# Fitting a Minibinder to a Bacterial Heme-Binding Protein

An arginine sits in a loop of our target, a bacterial heme-binding protein, just beyond a helix rich in leucine and valine. It offers a partner both a charged tip to pair with and a long stem to lean against.

The target sequence: MTVPALTRNNPKLTLEGAQLILAAAQARAAEIKVPMDIAVVDDGGHLLAFARMDGAKLSSVEIAIRKAHCAAIRRLPSGPSRSGDEVNVLLSLGLSVASRGRQIPLRGGVPLQVDGVCVGAIGVSNGTEDQDVDVAQAGARALERV

The starting binder, 69 residues long: SELEELIEELEKDFKELIQKVKKMEDDYKYNGAYKDKQEFLEDMFYQVEDLNEEHDDVIDKVDFLELLQ

Backbone model:
Amino acid sequence: MTVPALTRNNPKLTLEGAQLILAAAQARAAEIKVPMDIAVVDDGGHLLAFARMDGAKLSSVEIAIRKAHCAAIRRLPSGPSRSGDEVNVLLSLGLSVASRGRQIPLRGGVPLQVDGVCVGAIGVSNGTEDQDVDVAQAGARALERV
Amino acid sequence: SELEELIEELEKDFKELIQKVKKMEDDYKYNGAYKDKQEFLEDMFYQVEDLNEEHDDVIDKVDFLELLQ
Repeated sequence: MTVPALTRNNPKLTLEGAQLILAAAQARAAEIKVPMDIAVVDDGGHLLAFARMDGAKLSSVEIAIRKAHCAAIRRLPSGPSRSGDEVNVLLSLGLSVASRGRQIPLRGGVPLQVDGVCVGAIGVSNGTEDQDVDVAQAGARALERV
Repeated sequence: SELEELIEELEKDFKELIQKVKKMEDDYKYNGAYKDKQEFLEDMFYQVEDLNEEHDDVIDKVDFLELLQ
């Protein structure tokens, strides 16, 4: 027999944690010589930290933030819907509209987990699809230093 | 009703967007448009944002996944 809980404790990503993740992503971006727009958000999708590296496009600023938001809300990497190995363009369009843009069909958003709990997400833009994901994953790996 | 007319206008615009996106995909695949698939998908996403902004007051009233069928 249990008493219903009205609240629960959830870990929250701190600003300091977000800054470490951001720094790791920036270091990887510098290593591969691709300037990036990098956003780190909390588990509700709200911005904690952001960097636009010198040379990264201004048009990629909002996209990086939207990728991070998508990944945080979904607890899954951002990206298009697929049918097998191929992008399902019309489904990706429909889900993007139906979610009012929260389901962005672009890879580069990666959820951040601590002990199996999603505490936020990182979003990266301005490179190729694979470069954006590479840099985002490098940021996420900063949480594994413990 | 006025709500029904707004919903019908949104549904019309979404159906037109479907045709536009099909053409954009053809342009990507066959006509040298877009640097890569990511650039095409970014342009598609901007079209989504425009539709949402234009129809903000009724966007939640339409089942877009049903309209794709």

That arginine is the target's R100, and it forms a salt bridge with the binder's D60. Binder helices 1 and 3 meet the target helix running from V89 to A98, while helix 2 also reaches across to target I63, R66 and L106. Every structure and binding verdict here comes from computation, with no experimental measurement behind it. Each swap alters the current lead, meaning the best binder so far.

## 1. Y46->L

Is Y46->L likely to gain or lose affinity for the target? Neither; predicted affinity holds about level, and the starting design remains the current lead. On helix 2, Y46 rests against target I63. Leucine finds no lasting contact, but the binder's E42 now touches I63, which may make up the difference.

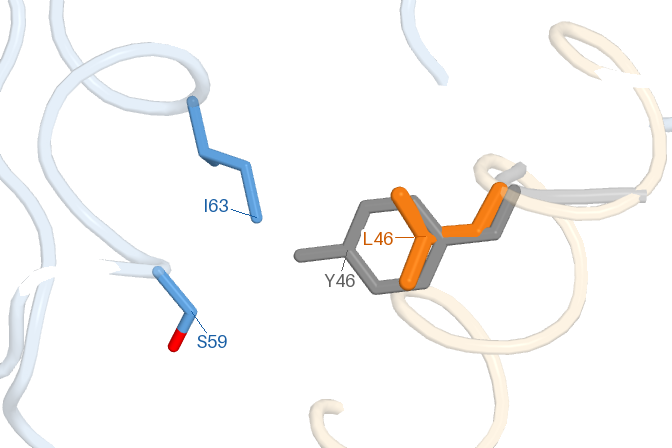
Y46->L is shown near target S59 and I63, with the old side chain gray, the new one orange and target residues blue. Only one of the repeated predictions is pictured each time, with dashes for its possible hydrogen bonds; the description keeps to bonds found in a majority of the models.

## 2. E25->Y

Could E25->Y give the binder a tighter hold? No, the predicted hold is far looser. E25, on helix 1, lies against target V89. A bulky ring may fit poorly there, but the variant cannot be placed reliably on the target, so no contacts confirm that idea.

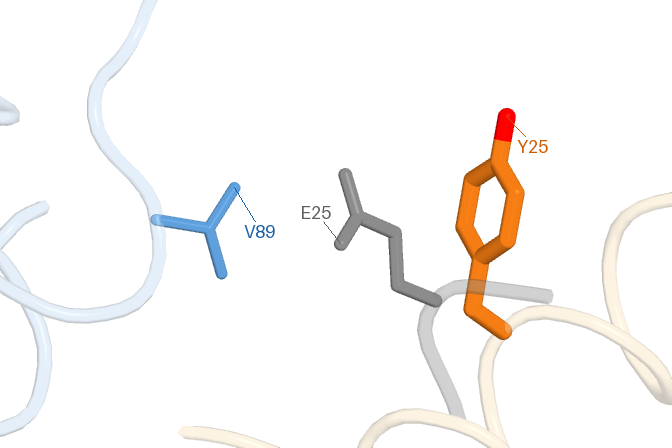
E25->Y is shown beside target V89.

## 3. L51->F and N52->D

Do L51->F and N52->D leave the target more firmly bound than the current lead does? No, far less firmly in the model. These helix 2 neighbors originally touch target V97 and R100, respectively. Aspartate near arginine sounds attractive, yet the variant has no trustworthy bound arrangement, and we cannot separate the added charge from the added bulk.

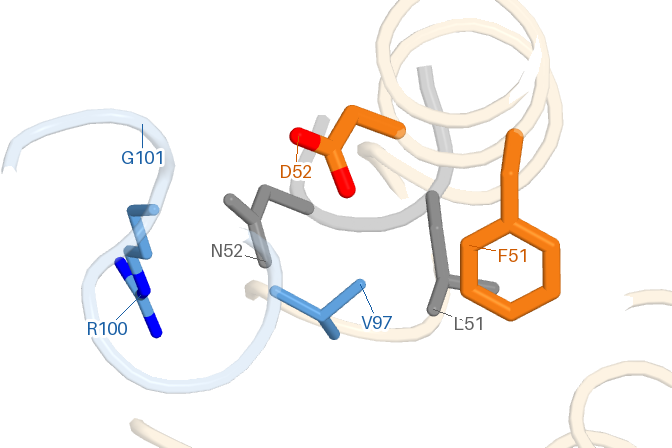
N52->D and L51->F are shown with target V97, R100 and G101.

## 4. L17->V and I59->V

Do L17->V and I59->V make the binder bind better? No, predicted binding is much worse. L17 on helix 1 meets target L93, and I59 in the binder's loop leans on target R100. Each swap removes a carbon and may leave a gap, though the variant's placement is too uncertain to tell.

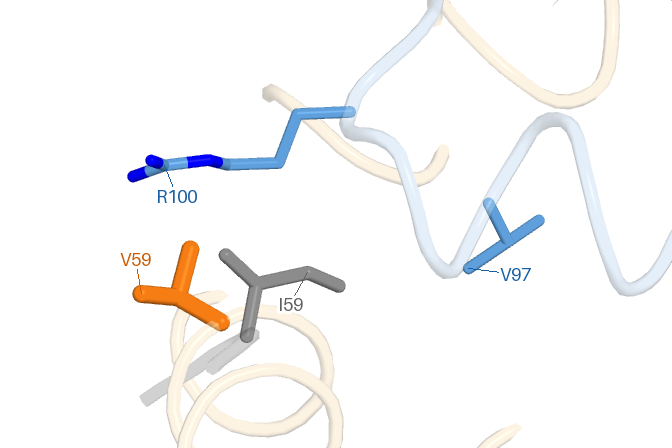
I59->V is shown with target V97 and R100, the variant overlaid on the earlier design's pose.

## 5. F40->M

In the model, does F40->M tighten or loosen the complex? It loosens it. F40 on helix 2 sets its ring against target V89, whereas the methionine variant finds no dependable position. A flexible chain may give less support than a ring in this particular design, but the contacts leave the cause open.

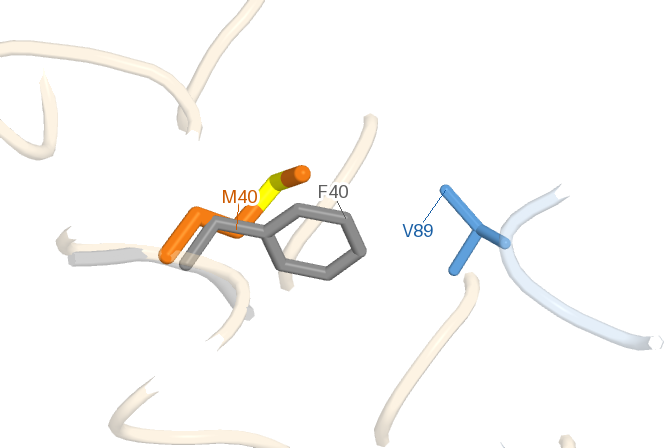
F40->M is shown next to target V89.

## 6. Q38->N and E42->L

If we can afford only variants that improve binding, does Q38->N with E42->L qualify? It does; predicted binding goes up, and both helix 2 swaps enter the current lead.

The shorter N38 still touches target E129 but gives up glutamine's hydrogen bonds to the backbone of target G127 and E129. L42 keeps glutamate's contact with target L106 and adds target I63. A hydrocarbon side chain plausibly suits those nonpolar neighbors better than a charge does, although neither swap is tested alone.

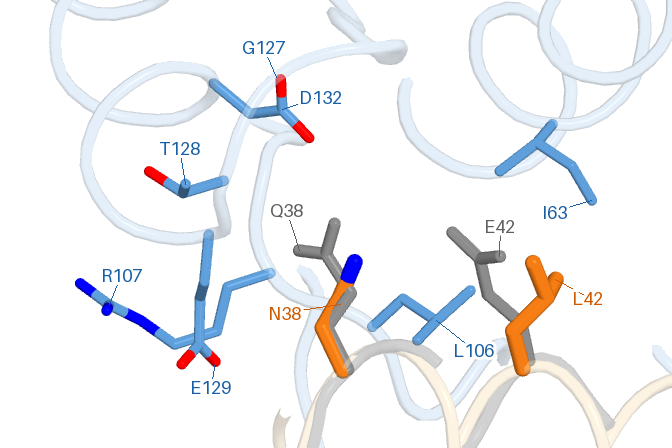
Q38->N and E42->L are shown with target I63, L106, G127 and E129.

## 7. N38->G, F45->W and V48->Y

Is a variant with N38->G, F45->W and V48->Y likely to gain or lose affinity? It is predicted to lose a great deal. In the current lead, N38 touches target E129, F45 nestles among target I63, R66, G101, I104 and P105, and V48 meets target S96 and V97. No convincing complex emerges after the swaps. Larger rings may crowd the interface, and glycine may weaken helix 2.

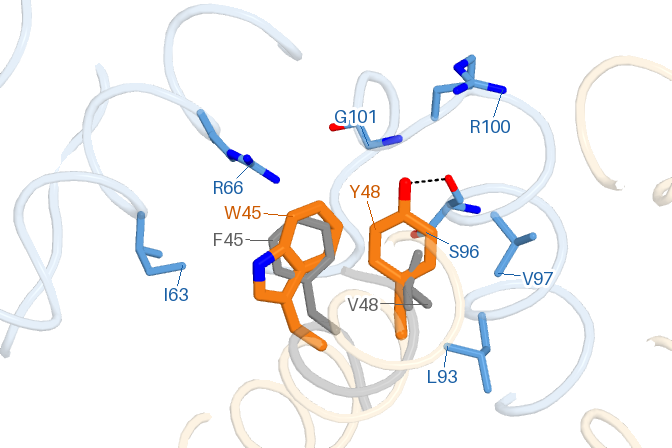
F45->W and V48->Y are shown with target I63, R66, S96, V97 and G101.

## 8. L68->D

Could L68->D strengthen the binder's grip? No, the computed grip is far weaker. L68, near the end of helix 3, lies against target L90, and with aspartate the binder's position becomes uncertain. The likely cost is trading a leucine pairing for a charged group that prefers water.

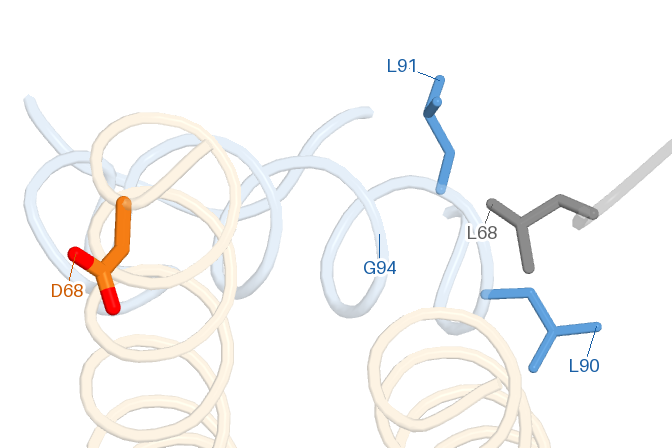
L68->D is shown near target L90, L91 and G94, the variant overlaid on the earlier design's pose.

## 9. L17->Y, E25->M and L65->V

Would you expect L17->Y, E25->M and L65->V to leave the target more firmly bound? The prediction is far less firmly. Beforehand, L17 and E25 on helix 1 touch target L93 and V89, respectively, while L65 on helix 3 covers target G94 and L95. Reshaping so much of the surface facing one target helix may spoil the fit, but without a reliable structure we cannot single out a swap.

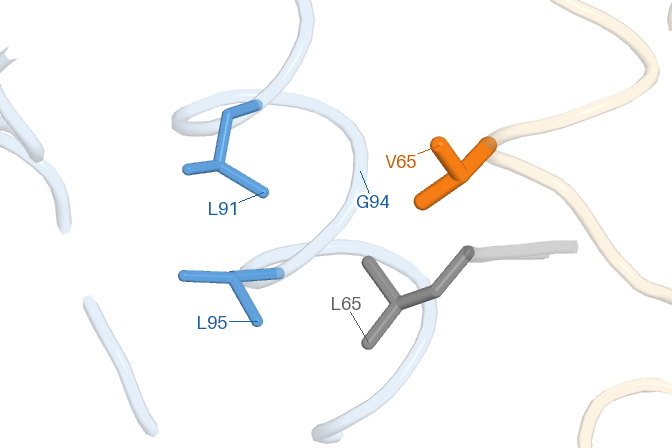
L65->V is shown with target L91, G94 and L95.

## 10. E49->L

Does E49->L improve binding? Yes, predicted binding rises sharply, and L49 joins the current lead.

E49 on helix 2 forms a salt bridge with target R66, and leucine replaces that bridge with packing against the same arginine. Why might that help? A salt bridge must repay the cost of drawing charges partly out of water, whereas leucine can cover an arginine's stem cheaply. That explanation is an inference, but the gain belongs to this swap alone.

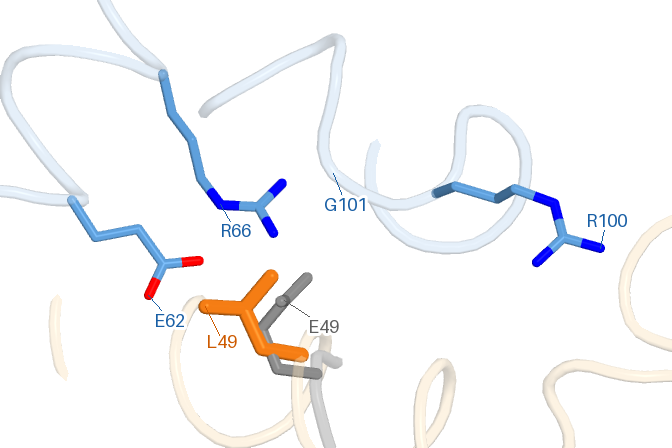
E49->L is shown with target E62, R66, R100 and G101.

## 11. E25->V and L41->H

Do E25->V and L41->H tighten or loosen the modelled complex? They loosen it greatly. E25 touches target V89, and L41 on helix 2 rests on P80 in a target loop; the variant settles into no clear binding position. Valine is a poorer helix former than glutamate, and histidine is more polar than leucine, so either could contribute.

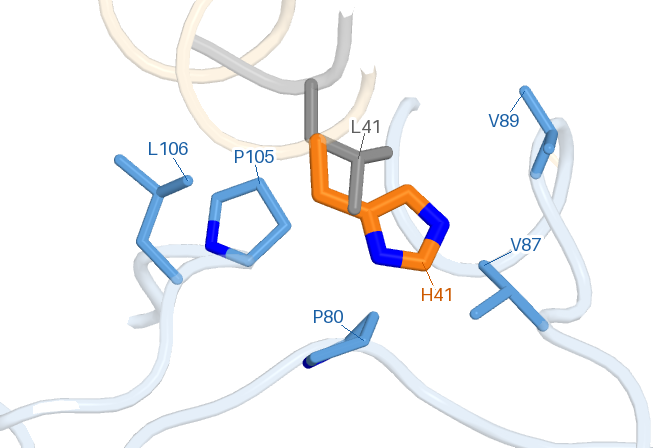
L41->H is shown near target P80, V87, V89, P105 and L106, the variant overlaid on the earlier design's pose.

## 12. F14->I and L68->M

With room only for improvements, does F14->I with L68->M make the cut? It does not; predicted binding falls steeply.

F14 on helix 1 spans target L93 and V97, but isoleucine reaches only V97. M68 loses leucine's steady contact with target L90. Elsewhere on helix 3, F64 leaves target A98, and L65 leaves target G94 and L95. Both swaps preserve nonpolar character, which suggests that shape matters here too.

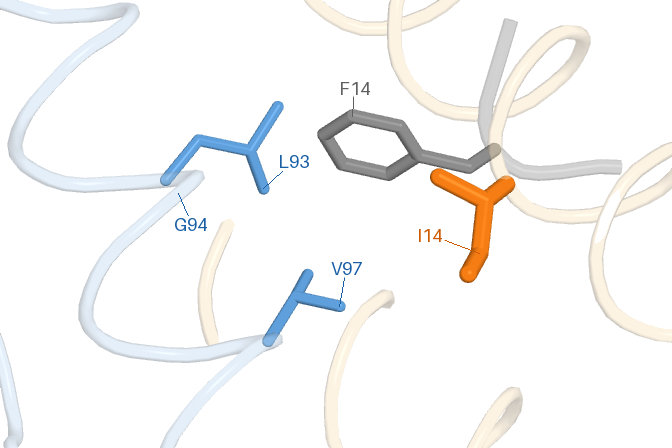
F14->I is shown with target L93, G94 and V97.

## 13. L17->I, L51->I and F64->L

Should we expect more or less affinity from L17->I, L51->I and F64->L? Far less, by the prediction. In the current lead, L17 meets target L93, L51 meets target V97, and F64 covers target V97 and A98. The variant's contacts cannot be read with confidence. Altered branching and a missing ring may disturb either this packing or the binder's own fold.

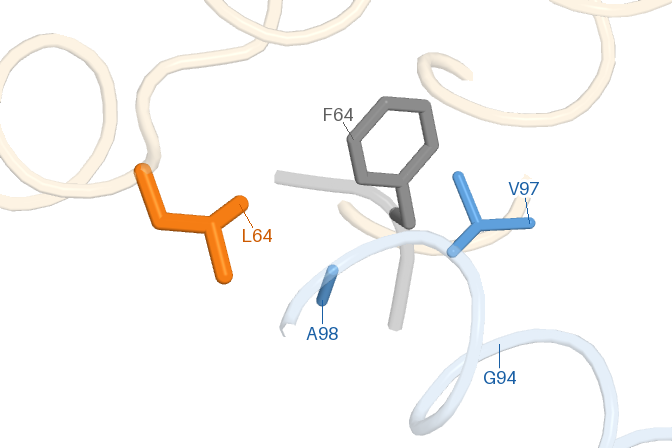
F64->L is shown with target G94, V97 and A98, the variant overlaid on the earlier design's pose.

## 14. Y46->Q and N52->E

Could Y46->Q and N52->E secure a tighter hold? No, the modelled hold is much looser.

In the current lead, Y46 touches target I63 and hydrogen bonds to the backbone of target S59; glutamine does neither. E52 stays against target R100, exchanges asparagine's hydrogen bond to the target backbone at V97 for one at G101, and forms a salt bridge with target R66. The binder's F45 gains target S96, but L42 loses target I63, and D56 loses its backbone hydrogen bond to target R100. The new contacts apparently fail to repay those losses.

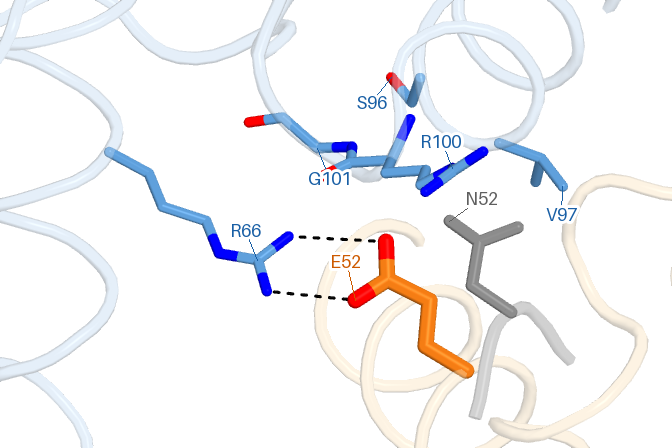
N52->E is shown with target R66, S96, V97, R100 and G101.

## 15. F14->L and Y46->S

Is the target bound more firmly after F14->L and Y46->S? No, it is predicted to be bound far less firmly. L14 loses the ring's contact with target L93 and only grazes target V97. S46 keeps neither of tyrosine's partners, target S59 and I63, and the binder's L65 slips off target L95. Both smaller side chains probably leave nonpolar surface uncovered, though their shares of the loss are unknown.

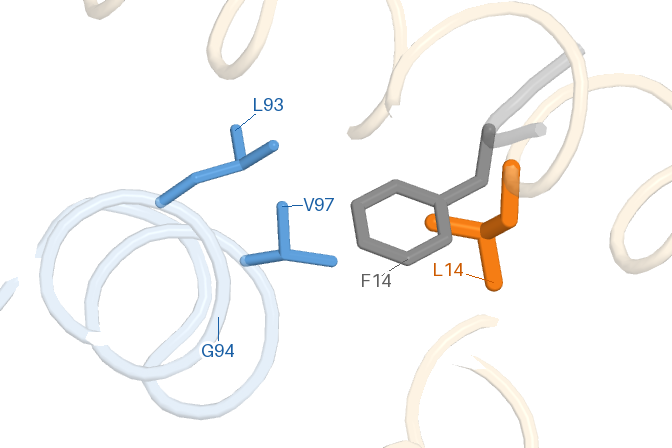
F14->L is shown beside target L93, G94 and V97.

## 16. N38->H, F45->Y and N52->V

Do N38->H, F45->Y and N52->V make for better binding? Yes, predicted binding improves, and all three pass into the current lead.

H38 keeps the contact with target E129 and adds target L106. Y45 retains phenylalanine's packing while adding hydrogen bonds to target R66 and the backbone of target G101. V52 gives up a hydrogen bond to the backbone of target V97 but still leans on target R100. Adding a hydroxyl without disturbing the ring's seat looks helpful, yet the credit belongs to the group.

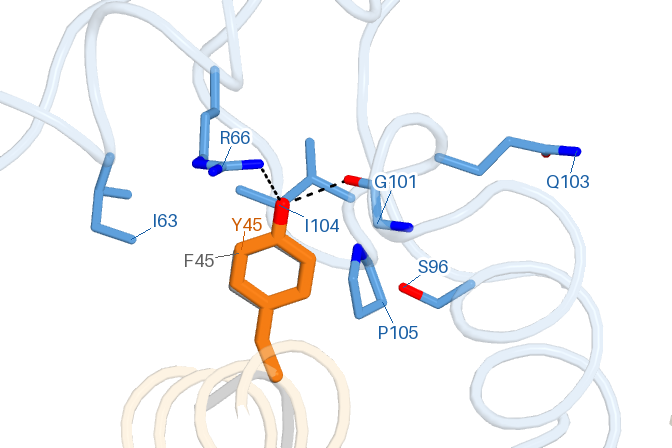
F45->Y is shown among target I63, R66, G101, I104 and P105.

## 17. K37->E, F40->M and D56->P

Do K37->E, F40->M and D56->P tighten or loosen the complex? Neither; it is modelled as about equally tight, and the current lead stays.

E37 and M40 preserve their predecessors' contacts with target V87 and V89, respectively. In the binder's loop, P56 keeps the backbone hydrogen bond to target R100 but loses the salt bridge. Meanwhile, V21 gains target L90 and L41 gains target V87, perhaps compensating. F40->M hurts on its own in trial 5, so its effect seems to depend on its surroundings.

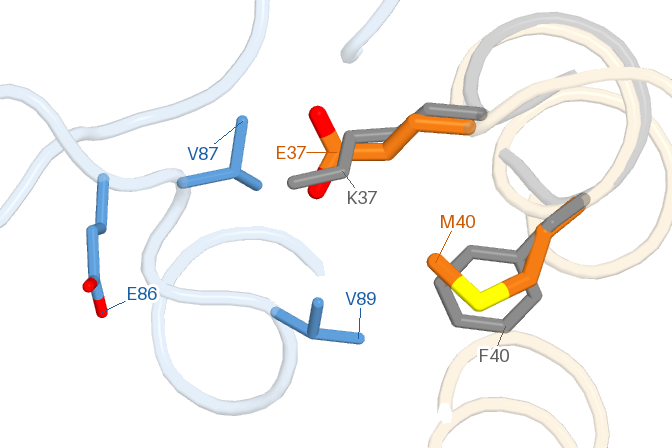
K37->E and F40->M are shown with target E86, V87 and V89.

## 18. V52->Q

If only stronger binders earn a place, does V52->Q qualify? It does not; computed binding goes down. Glutamine touches target R100 just as valine does, but the binder's D56 loses both its backbone hydrogen bond and its salt bridge to that arginine. The longer side chain may disturb how R100 meets the binder's loop.

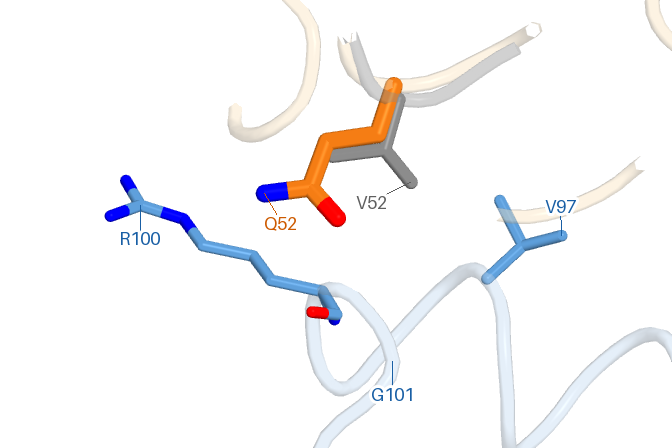
V52->Q is shown with target V97, R100 and G101.

## 19. H38->Y, E39->D and V52->E

Is affinity likely to rise or fall with H38->Y, E39->D and V52->E? It is predicted to fall a long way.

Y38 keeps histidine's contacts with target L106 and E129 and adds hydrogen bonds to target K67 and D132. Binder position 39 has no lasting target contact in either form. E52 stays on target R100 and pairs with target R66. The binder's Y45 gains target S96 and L106, while L42 loses target I63. These contacts do not readily explain so large a drop, though the new salt bridge and the lost L42 contact echo trial 14.

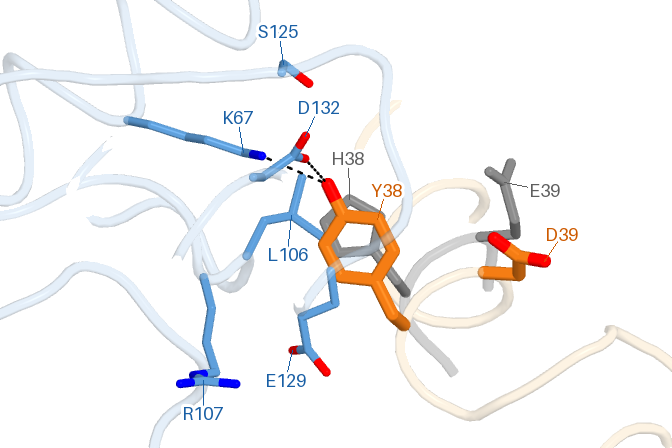
H38->Y and E39->D are shown with target K67, L106, E129 and D132.

## What this target wants from a binder

The best design overall comes from trial 16 and is predicted to bind far better than the start. Its net swaps, all on helix 2, are Q38->H, E42->L, F45->Y, E49->L and N52->V, and its interface is modelled with confidence.

The final sequence: SELEELIEELEKDFKELIQKVKKMEDDYKYNGAYKDKHEFLLDMYYQVLDLVEEHDDVIDKVDFLELLQ

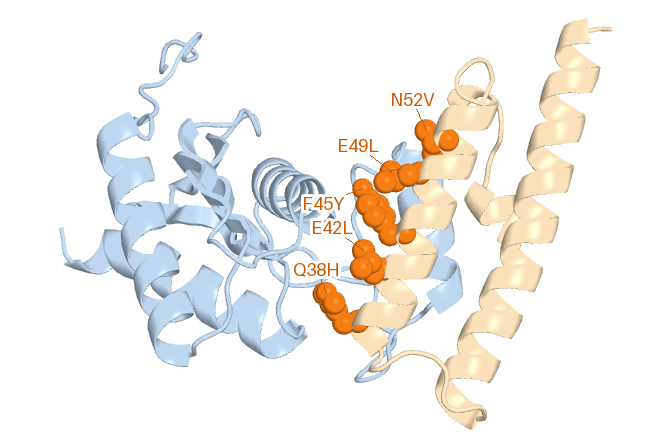
The whole final complex is shown with the target pale blue, the binder pale orange and side chains that differ from the start as orange spheres.

Most clearly, the predictions favor leucine over glutamate at binder position 49, against target R66. On the evidence of grouped swaps, they also favor L42 against target I63 and L106, H38 beside target L106 and E129, and a tyrosine at 45 that both packs and hydrogen bonds. Around target R100, the favored arrangement is a compact V52, with I59 packing and D56 and D60 supplying salt bridges.

Along the target helix from V89 to A98, the predictions favor keeping the binder's original shapes: rings at 14 and 64, leucines at 17, 51, 65 and 68, valine at 48 and glutamate at 25. Of those positions, only 25 and 68 are tested singly.

They argue against aspartate at binder position 68, tyrosine at 25 and glutamine at 52. Every variant with an acid at 52 also fares far worse, though always alongside other swaps. Overall, the predictions favor well-fitted nonpolar packing, even beside arginines, with polar bonds added where they leave that packing intact.